# Which nanobody mutations suit the helix-and-tail face of a DUF2442 protein?

The surface in question is a groove-like patch of mixed character: greasy and aromatic side chains from two helices, the edge of a strand beside them, and a mostly polar tail running past one side. Several acidic residues sit among the hydrophobic ones. The target is a DUF2442 domain-containing protein from Verrucomicrobiota, and the binder is a nanobody. The complexes and the changes in binding described here are a computational model's predictions; nobody observed them in an experiment.

Target sequence: MRSHLKALRHNGDFRIVFSYADGLVAELDFGQYVGMEQGPVVEALQDEQFFDQAFVDHGALTWPSGYDVCPDVLRFWCEQGRVCSHEETDAYFLHALPRAEPAGK

Starting nanobody: QVQLQESGGGLVQAGGSLRLSCAASGTSSNISIMGWYRQAPGKERELVAGITSDGSTKYADSVKSRFTISRDNAKNTVYLQMNSLKPEDTAVYYCAAWFLFHSSGFYWGQGTQVTVSS

Numbering simply counts along each chain, so it won't match standard antibody schemes.

In the starting model, CDR3 did most of the work. Its Trp98, Leu100 and Phe101 lay against the target's Phe93, Val73 and Trp77, while His102 and Ser104 bonded along the strand at Asp68. CDR1 and CDR2 covered the helix around Asp90 and Leu94, and framework residues Tyr37, Arg45 and Leu47 met the tail from Leu97 to Glu101. Each round below was tried on the best design so far, "the reference".

## Round 1: Ser32→Tyr/His102→Ser

With this pair, predicted affinity was far lower, and the reference stayed as it was. Ser32, in CDR1, had only grazed the target's Asp90. His102, in CDR3, packed on Val41 and Tyr67 and hydrogen-bonded to the backbone of Gly66 and to Asp68. The model could not place either new residue with confidence, so the contacts don't show which one did the harm.

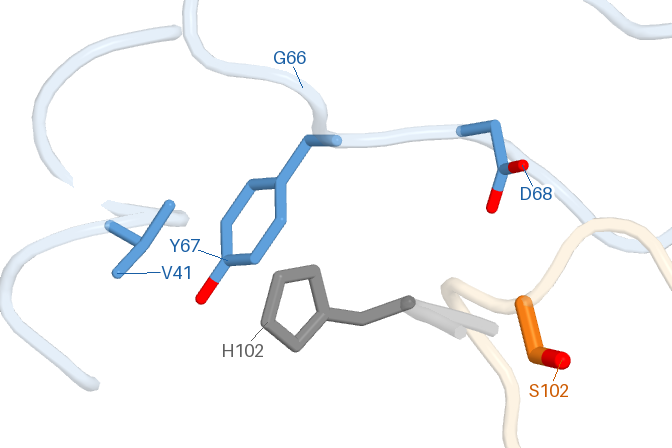
Close-up of His102→Ser, with the old side chain in gray, the new one in orange, and the target's Val41, Gly66, Tyr67 and Asp68 in blue. In every panel, a dashed line is a polar contact in that particular model; the text follows the consensus of the predictions, so the two can differ.

## Round 2: Ser32→Asn/His102→Ser

Here computed binding was about level with the reference, which was kept. Asn32 hydrogen-bonded to Asp90 and packed against it. Ser102 gave up Val41 and Gly66 but kept Tyr67 and the backbone bonding to Asp68. Since round 1 differed only at position 32, Tyr appears to be much worse there than Asn, perhaps because of its bulk.

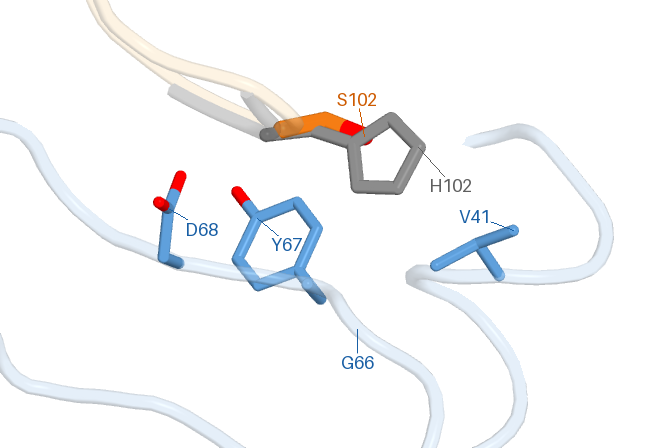
Close-up of His102→Ser, with the target's Val41, Gly66, Tyr67 and Asp68.

## Round 3: Asp54→Ser

This single CDR2 mutation is expected to help, and it became part of the reference. Asp54 had sat at the edge of the target's Glu87; Ser54 packed on that residue instead. The likely reason is charge: two acidic side chains repel, and Ser removes one of them. A few contacts with the tail were lost elsewhere, evidently at no net predicted cost.

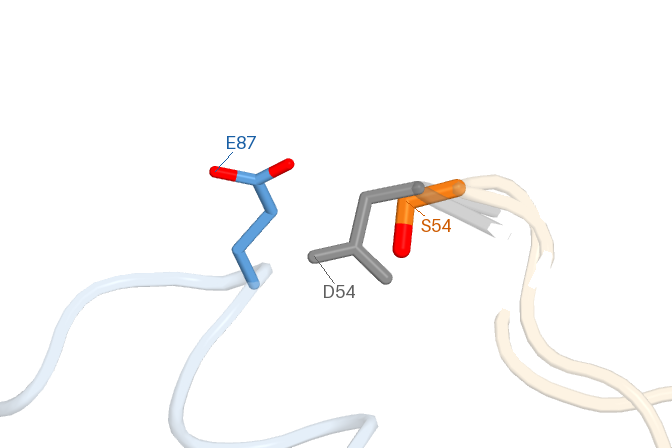
Close-up of Asp54→Ser, with the target's Glu87.

## Round 4: Phe106→Met

Predicted binding was weaker, so the mutation was dropped. Phe106, near the end of CDR3, had packed on Glu101 in the target's tail, whereas Met106 only brushed Ala100. Leu100 and Phe101 also each lost a contact. Met lacks the flat aromatic ring of Phe, which may be why it held the tail less well.

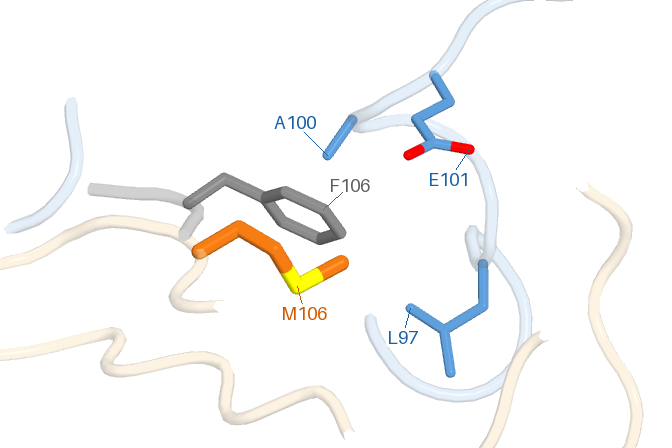
Close-up of Phe106→Met, with the target's Leu97, Ala100 and Glu101.

## Round 5: Leu100→Arg

Computed binding went down sharply, and the reference was unchanged. Leu100, in the middle of CDR3, packed on Cys70, Val73, Asp90 and Phe93. Arg100 formed a salt bridge with Asp90 and a hydrogen bond to His86, but it lost the packing on Cys70 and Phe93, and the whole binder shifted. Placing a charge in a largely hydrophobic spot probably cost more than the new polar contacts returned.

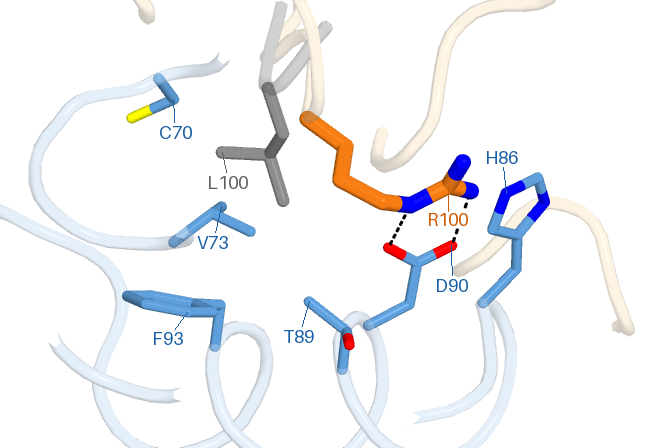
Close-up of Leu100→Arg, with the target's Cys70, Val73, His86, Thr89, Asp90 and Phe93.

## Round 6: Ser32→Asn/Leu100→Ile

This pair is expected to hurt badly, and it was not kept. Asn32 held the hydrogen bond to Asp90 that Ser32 had been making in the reference. Ile100 still packed on Val73, Asp90 and Phe93, but the backbone pairing with Cys70 disappeared, and Phe101 lost Tyr67 and Val69. Ile is as greasy as Leu but differently shaped, so fit at position 100 is the likelier problem, though the pair was never separated.

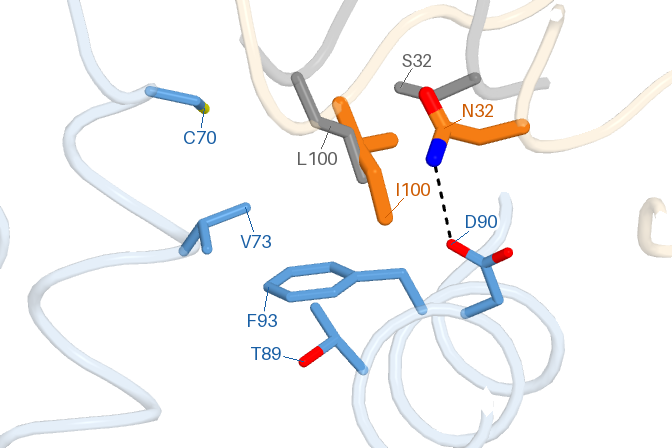
Close-up of Leu100→Ile and Ser32→Asn, with the target's Cys70, Val73, Thr89, Asp90 and Phe93.

## Round 7: Trp98→Met/His102→Lys

Predicted affinity was far lower, and the reference stood. Trp98, in CDR3, packed on Phe93 and Leu97; Met98 scarcely reached Leu97. Lys102 kept Val41, Tyr67 and one backbone pairing with Asp68. Because position 102 lost less, the missing aromatic surface at 98 is the stronger suspect, but this round can't prove it.

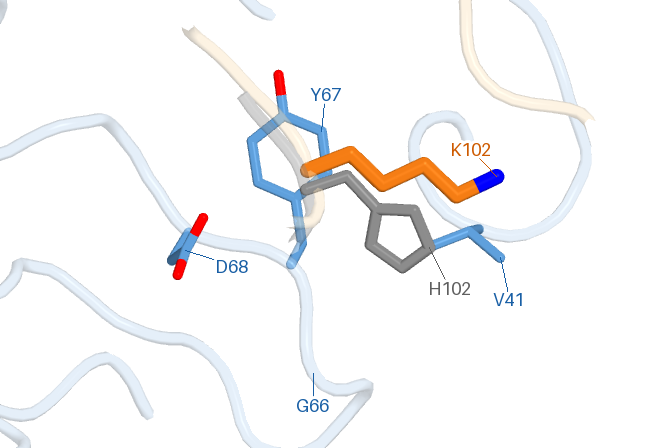
Close-up of His102→Lys, with the target's Val41, Gly66, Tyr67 and Asp68.

## Round 8: Ser32→Thr/Ser53→Thr/Phe99→Asp

With all three in place, predicted binding was much weaker, and none was carried forward. Ser32 had bonded to Asp90, Ser53 in CDR2 only skirted it, and Phe99 in CDR3 had no steady partner on the target. The model lost confidence in the placement of all three replacements, so the contacts offer no explanation.

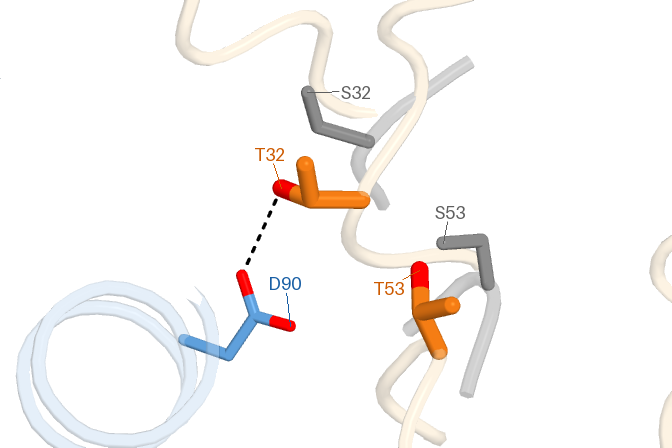
Close-up of Ser32→Thr and Ser53→Thr, with the target's Asp90.

## Round 9: Ser32→Trp/Gly50→Arg

Computed binding again fell a long way, leaving the reference in place. Ser32 had its hydrogen bond to Asp90, and Gly50, at the start of CDR2, lay close to Leu94. Neither new residue was placed reliably. Both are far larger than what they replaced, so crowding is plausible, but the blame can't be divided.

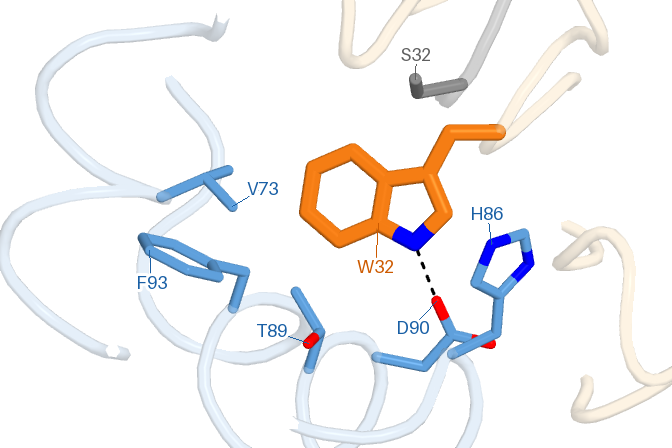
Close-up of Ser32→Trp, with the target's Val73, His86, Thr89, Asp90 and Phe93.

## Round 10: Ser53→Arg/Ser104→His

Predicted affinity was higher, and both mutations joined the reference. Arg53 made no more of Asp90 than Ser53 had. His104, in CDR3, kept the hydrogen bonds to Asp68 and the packing on Cys70, and added packing on Asp68 and Pro71. A larger ring covering more surface would fit the result, but the two mutations were not tested apart.

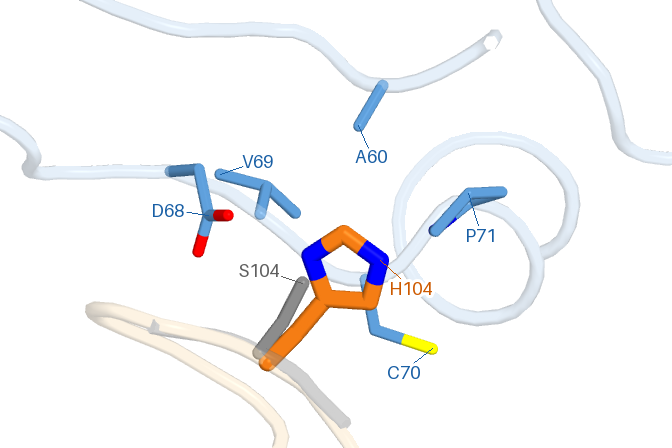
Close-up of Ser104→His, with the target's Ala60, Asp68, Val69, Cys70 and Pro71.

## Round 11: Ser32→Arg/Gly50→Leu/His102→Ile

This trio is expected to hurt severely, and it was left out. Arg32 formed a salt bridge with Asp90, and Leu50 packed on Leu94. Ile102, however, lost the backbone bonds to Asp68 along with Val41 and Tyr67, and framework residues Tyr37 and Leu47 let go of parts of the tail. The attraction to Asp90 evidently did not make up for the rest, whichever mutation caused it.

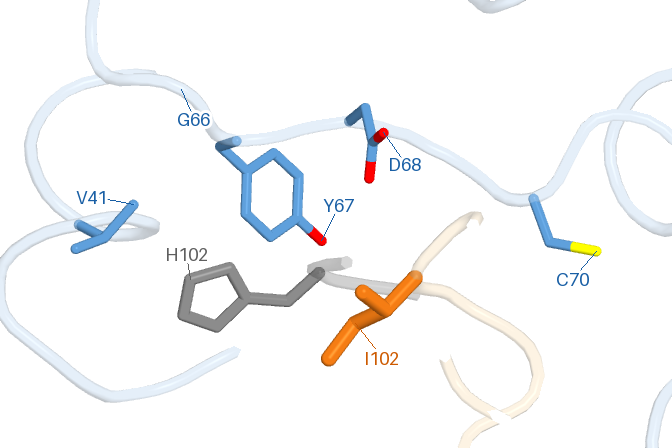
Close-up of His102→Ile, with the target's Val41, Gly66, Tyr67, Asp68 and Cys70.

## Round 12: Trp98→Leu/His102→Asp

Predicted binding was far weaker, and the reference did not change. Leu98 kept Phe93 but lost Leu97. Asp102 held backbone pairing with Asp68 and Cys70 yet brought its negative charge close to Asp68's. The pose moved, and Phe101 lost Val73 and His86. Charge repulsion and the smaller side chain at 98 could each have contributed.

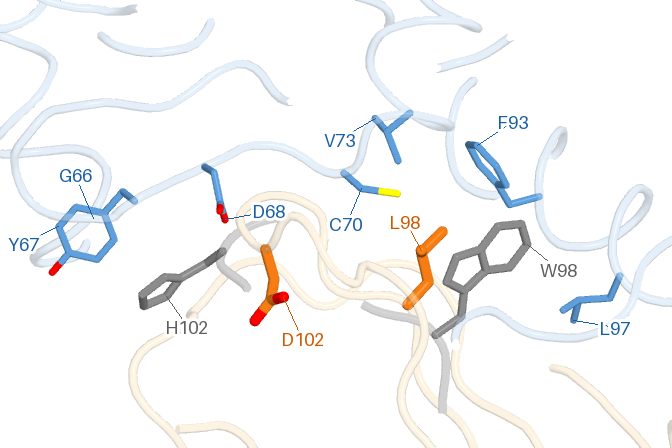
Close-up of His102→Asp and Trp98→Leu, with the target's Gly66, Tyr67, Asp68, Cys70, Val73, Phe93 and Leu97.

## Round 13: His102→Gly

On its own, this mutation left predicted affinity essentially level, and the reference was retained. Gly102 has no side chain to pack on Val41 or Tyr67, but its backbone still paired with Asp68. That suggests the His side chain was contributing little overall.

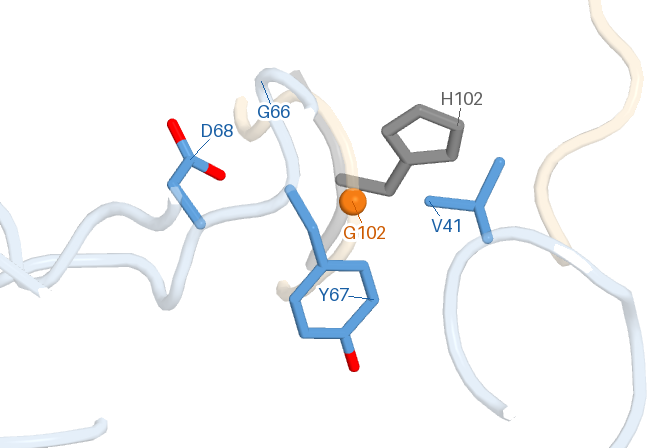
Close-up of His102→Gly, with the target's Val41, Gly66, Tyr67 and Asp68.

## Round 14: Ser29→Tyr/Lys58→Arg/His102→Gly

Computed binding went up, and all three mutations entered the reference. Tyr29, in CDR1, came near Val41, Gly66 and Tyr67, where Ser29 had touched nothing steadily. In CDR2, Lys58 had bonded to the backbone of His95; Arg58 reached the backbones of Leu94, His95 and Leu97. Arg53 now formed a salt bridge with Glu37. His102→Gly had been neutral alone, so the gain probably needed one or both of the others.

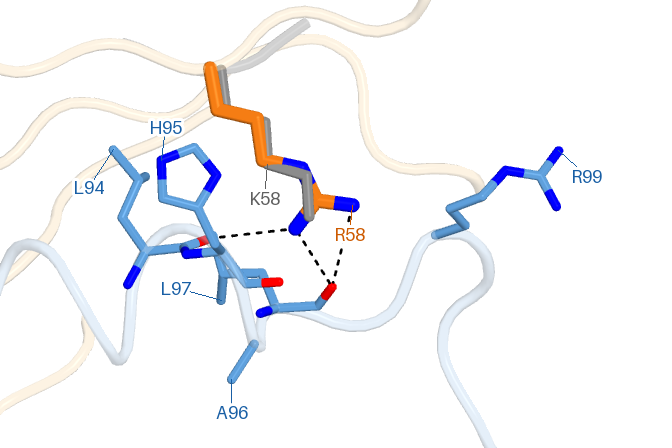
Close-up of Lys58→Arg, with the target's Leu94, His95, Ala96, Leu97 and Arg99.

## Round 15: Leu100→Tyr/Tyr107→Glu

Predicted affinity was lower, so the pair was set aside. Tyr100 kept the Leu's contacts and added Cys70, while position 107, late in CDR3, had no steady target contact before or after. The losses lay elsewhere: Ser32 to Asp90, Arg53 to Glu37 and Ser54 to Glu87. Why they occurred, the contacts don't say.

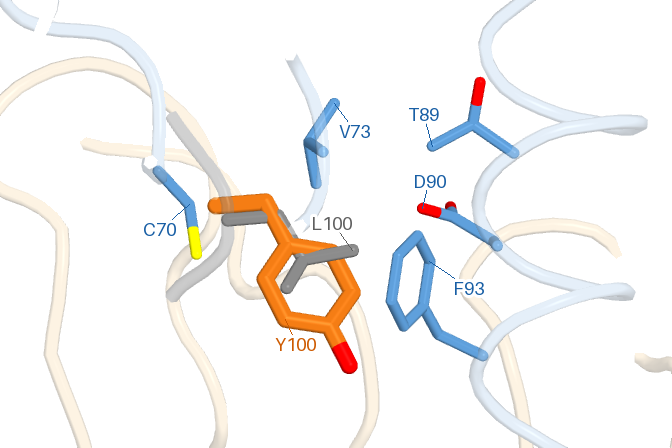
Close-up of Leu100→Tyr, with the target's Cys70, Val73, Thr89, Asp90 and Phe93.

## Round 16: Arg58→Gly

This mutation made no real difference to predicted binding, and the reference kept its Arg. Gly58 lost the hydrogen bonds to the backbones of Leu94, His95 and Leu97, and Ser32 lost its bond to Asp90. So many polar contacts vanishing without a predicted penalty suggests they were worth little on balance, and that Arg58 may not explain round 14.

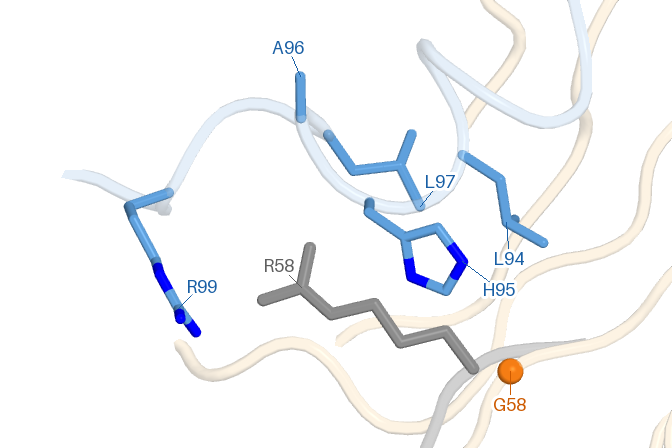
Close-up of Arg58→Gly, with the target's Leu94, His95, Ala96, Leu97 and Arg99.

## Round 17: Ser32→Gly/Phe101→Tyr

Predicted binding was weaker, and the reference held. Gly32 lost the hydrogen bond to Asp90. Phe101, deep in CDR3's contact area, had packed on Val69, Val73, Trp77, His86 and Thr89; Tyr101 gained a bond to Asp90 but lost both valines. Round 16 also lost the Ser32 bond without harm, so the polar group added at 101 is the likelier cause, though not an isolated one.

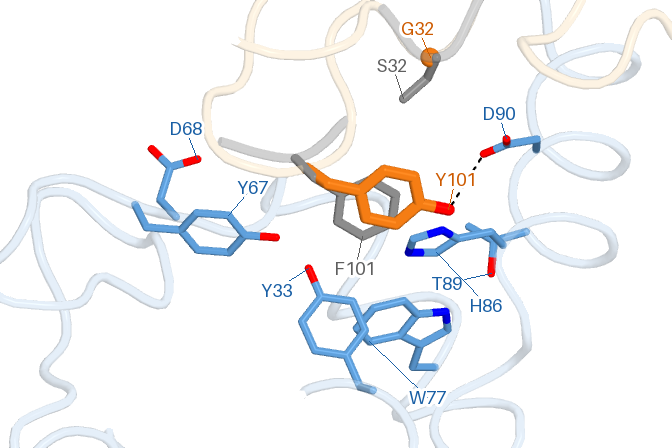
Close-up of Phe101→Tyr and Ser32→Gly, with the target's Tyr33, Tyr67, Asp68, Trp77, His86, Thr89 and Asp90.

## Round 18: Phe106→Asp/Tyr107→Trp

Computed binding was about the same, and the reference was not replaced. Phe106 had packed on Leu97; Asp106 instead formed a salt bridge with the target's Lys105. Trp107 found no steady contact. The opposite charges may have offset the lost packing, which Met106 in round 4 could not do.

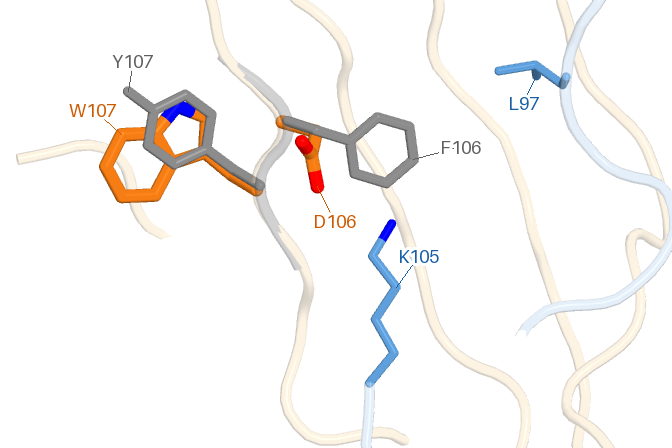
Close-up of Phe106→Asp and Tyr107→Trp, with the target's Leu97 and Lys105.

## Round 19: Asn30→Tyr/Arg58→Tyr/Phe101→Ser

This combination is expected to hurt, and the reference survived it. Asn30, in CDR1, lost its hydrogen bond to Glu37, and Tyr58 kept only Leu94. Ser101 swapped the whole hydrophobic cluster for Tyr67. Losing Arg58 had been harmless in round 16, so suspicion falls on 101 and 30, with the small polar Ser a poor match for a greasy pocket.

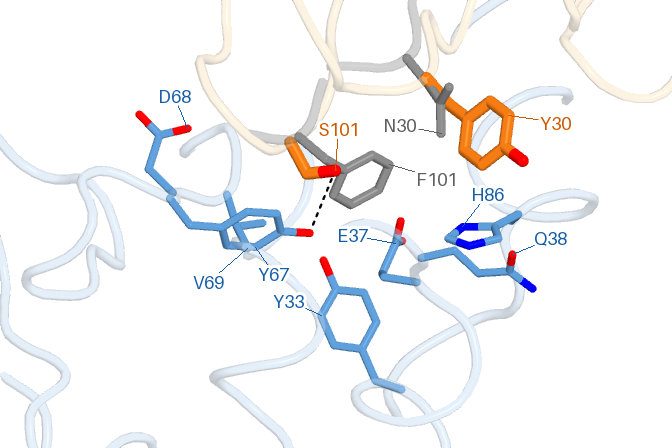
Close-up of Phe101→Ser and Asn30→Tyr, with the target's Tyr33, Glu37, Gln38, Tyr67, Asp68, Val69 and His86.

## The design that came out on top

The best design was the reference set in round 14: the starting nanobody with Ser29→Tyr, Ser53→Arg, Asp54→Ser, Lys58→Arg, His102→Gly and Ser104→His. Its predicted affinity is far higher than the starting design's.

Final sequence: QVQLQESGGGLVQAGGSLRLSCAASGTSYNISIMGWYRQAPGKERELVAGITRSGSTRYADSVKSRFTISRDNAKNTVYLQMNSLKPEDTAVYYCAAWFLFGSHGFYWGQGTQVTVSS

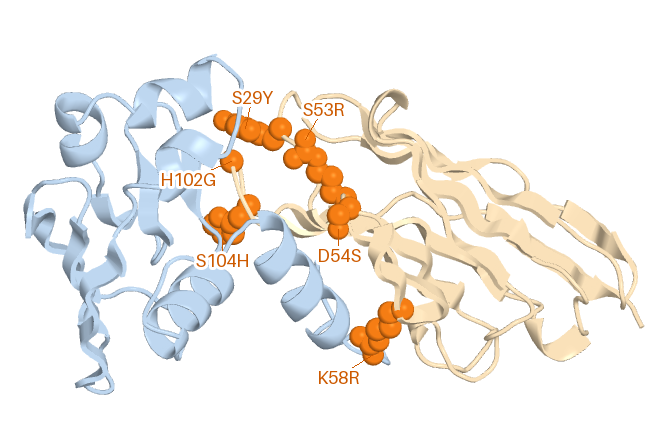
The whole final complex, with the target in pale blue, the binder in pale orange, and the side chains that differ from the start as orange spheres.

## What this target wants from a binder

The predictions favor a hydrophobic CDR3 core. Position 100 is best left as Leu: Arg alone was strongly unfavorable, and Ile and Tyr both appeared in losing pairs. Phe101 suits the pocket formed by Val69, Val73, Trp77 and His86, and the more polar Tyr and Ser came with losses. Trp98 looks valuable against Phe93 and Leu97, although its replacements were always tested alongside changes at 102.

Along the strand, backbone pairing with Asp68 seems to matter more than the side chain at 102, where Gly was tolerated alone. An acid there risks repulsion. His at 104 is a reasonable choice beside Asp68 and Pro71, with the caveat that it arrived together with Arg53.

Near the helix acids, the clearest lesson is to avoid a negative charge at 54, facing Glu87. Position 32, by Asp90, favors something small and polar: Ser worked, Asn was tolerated in one pair, and Tyr did much worse than Asn in a matched comparison. Trp and Arg there also sat in losing combinations.

At the tail, Phe106 outdid Met, while Asp was tolerated alongside Trp107, perhaps thanks to Lys105. Position 58 looks permissive. More broadly, a new salt bridge or hydrogen bond was no guarantee of stronger predicted binding when hydrophobic packing was lost to get it.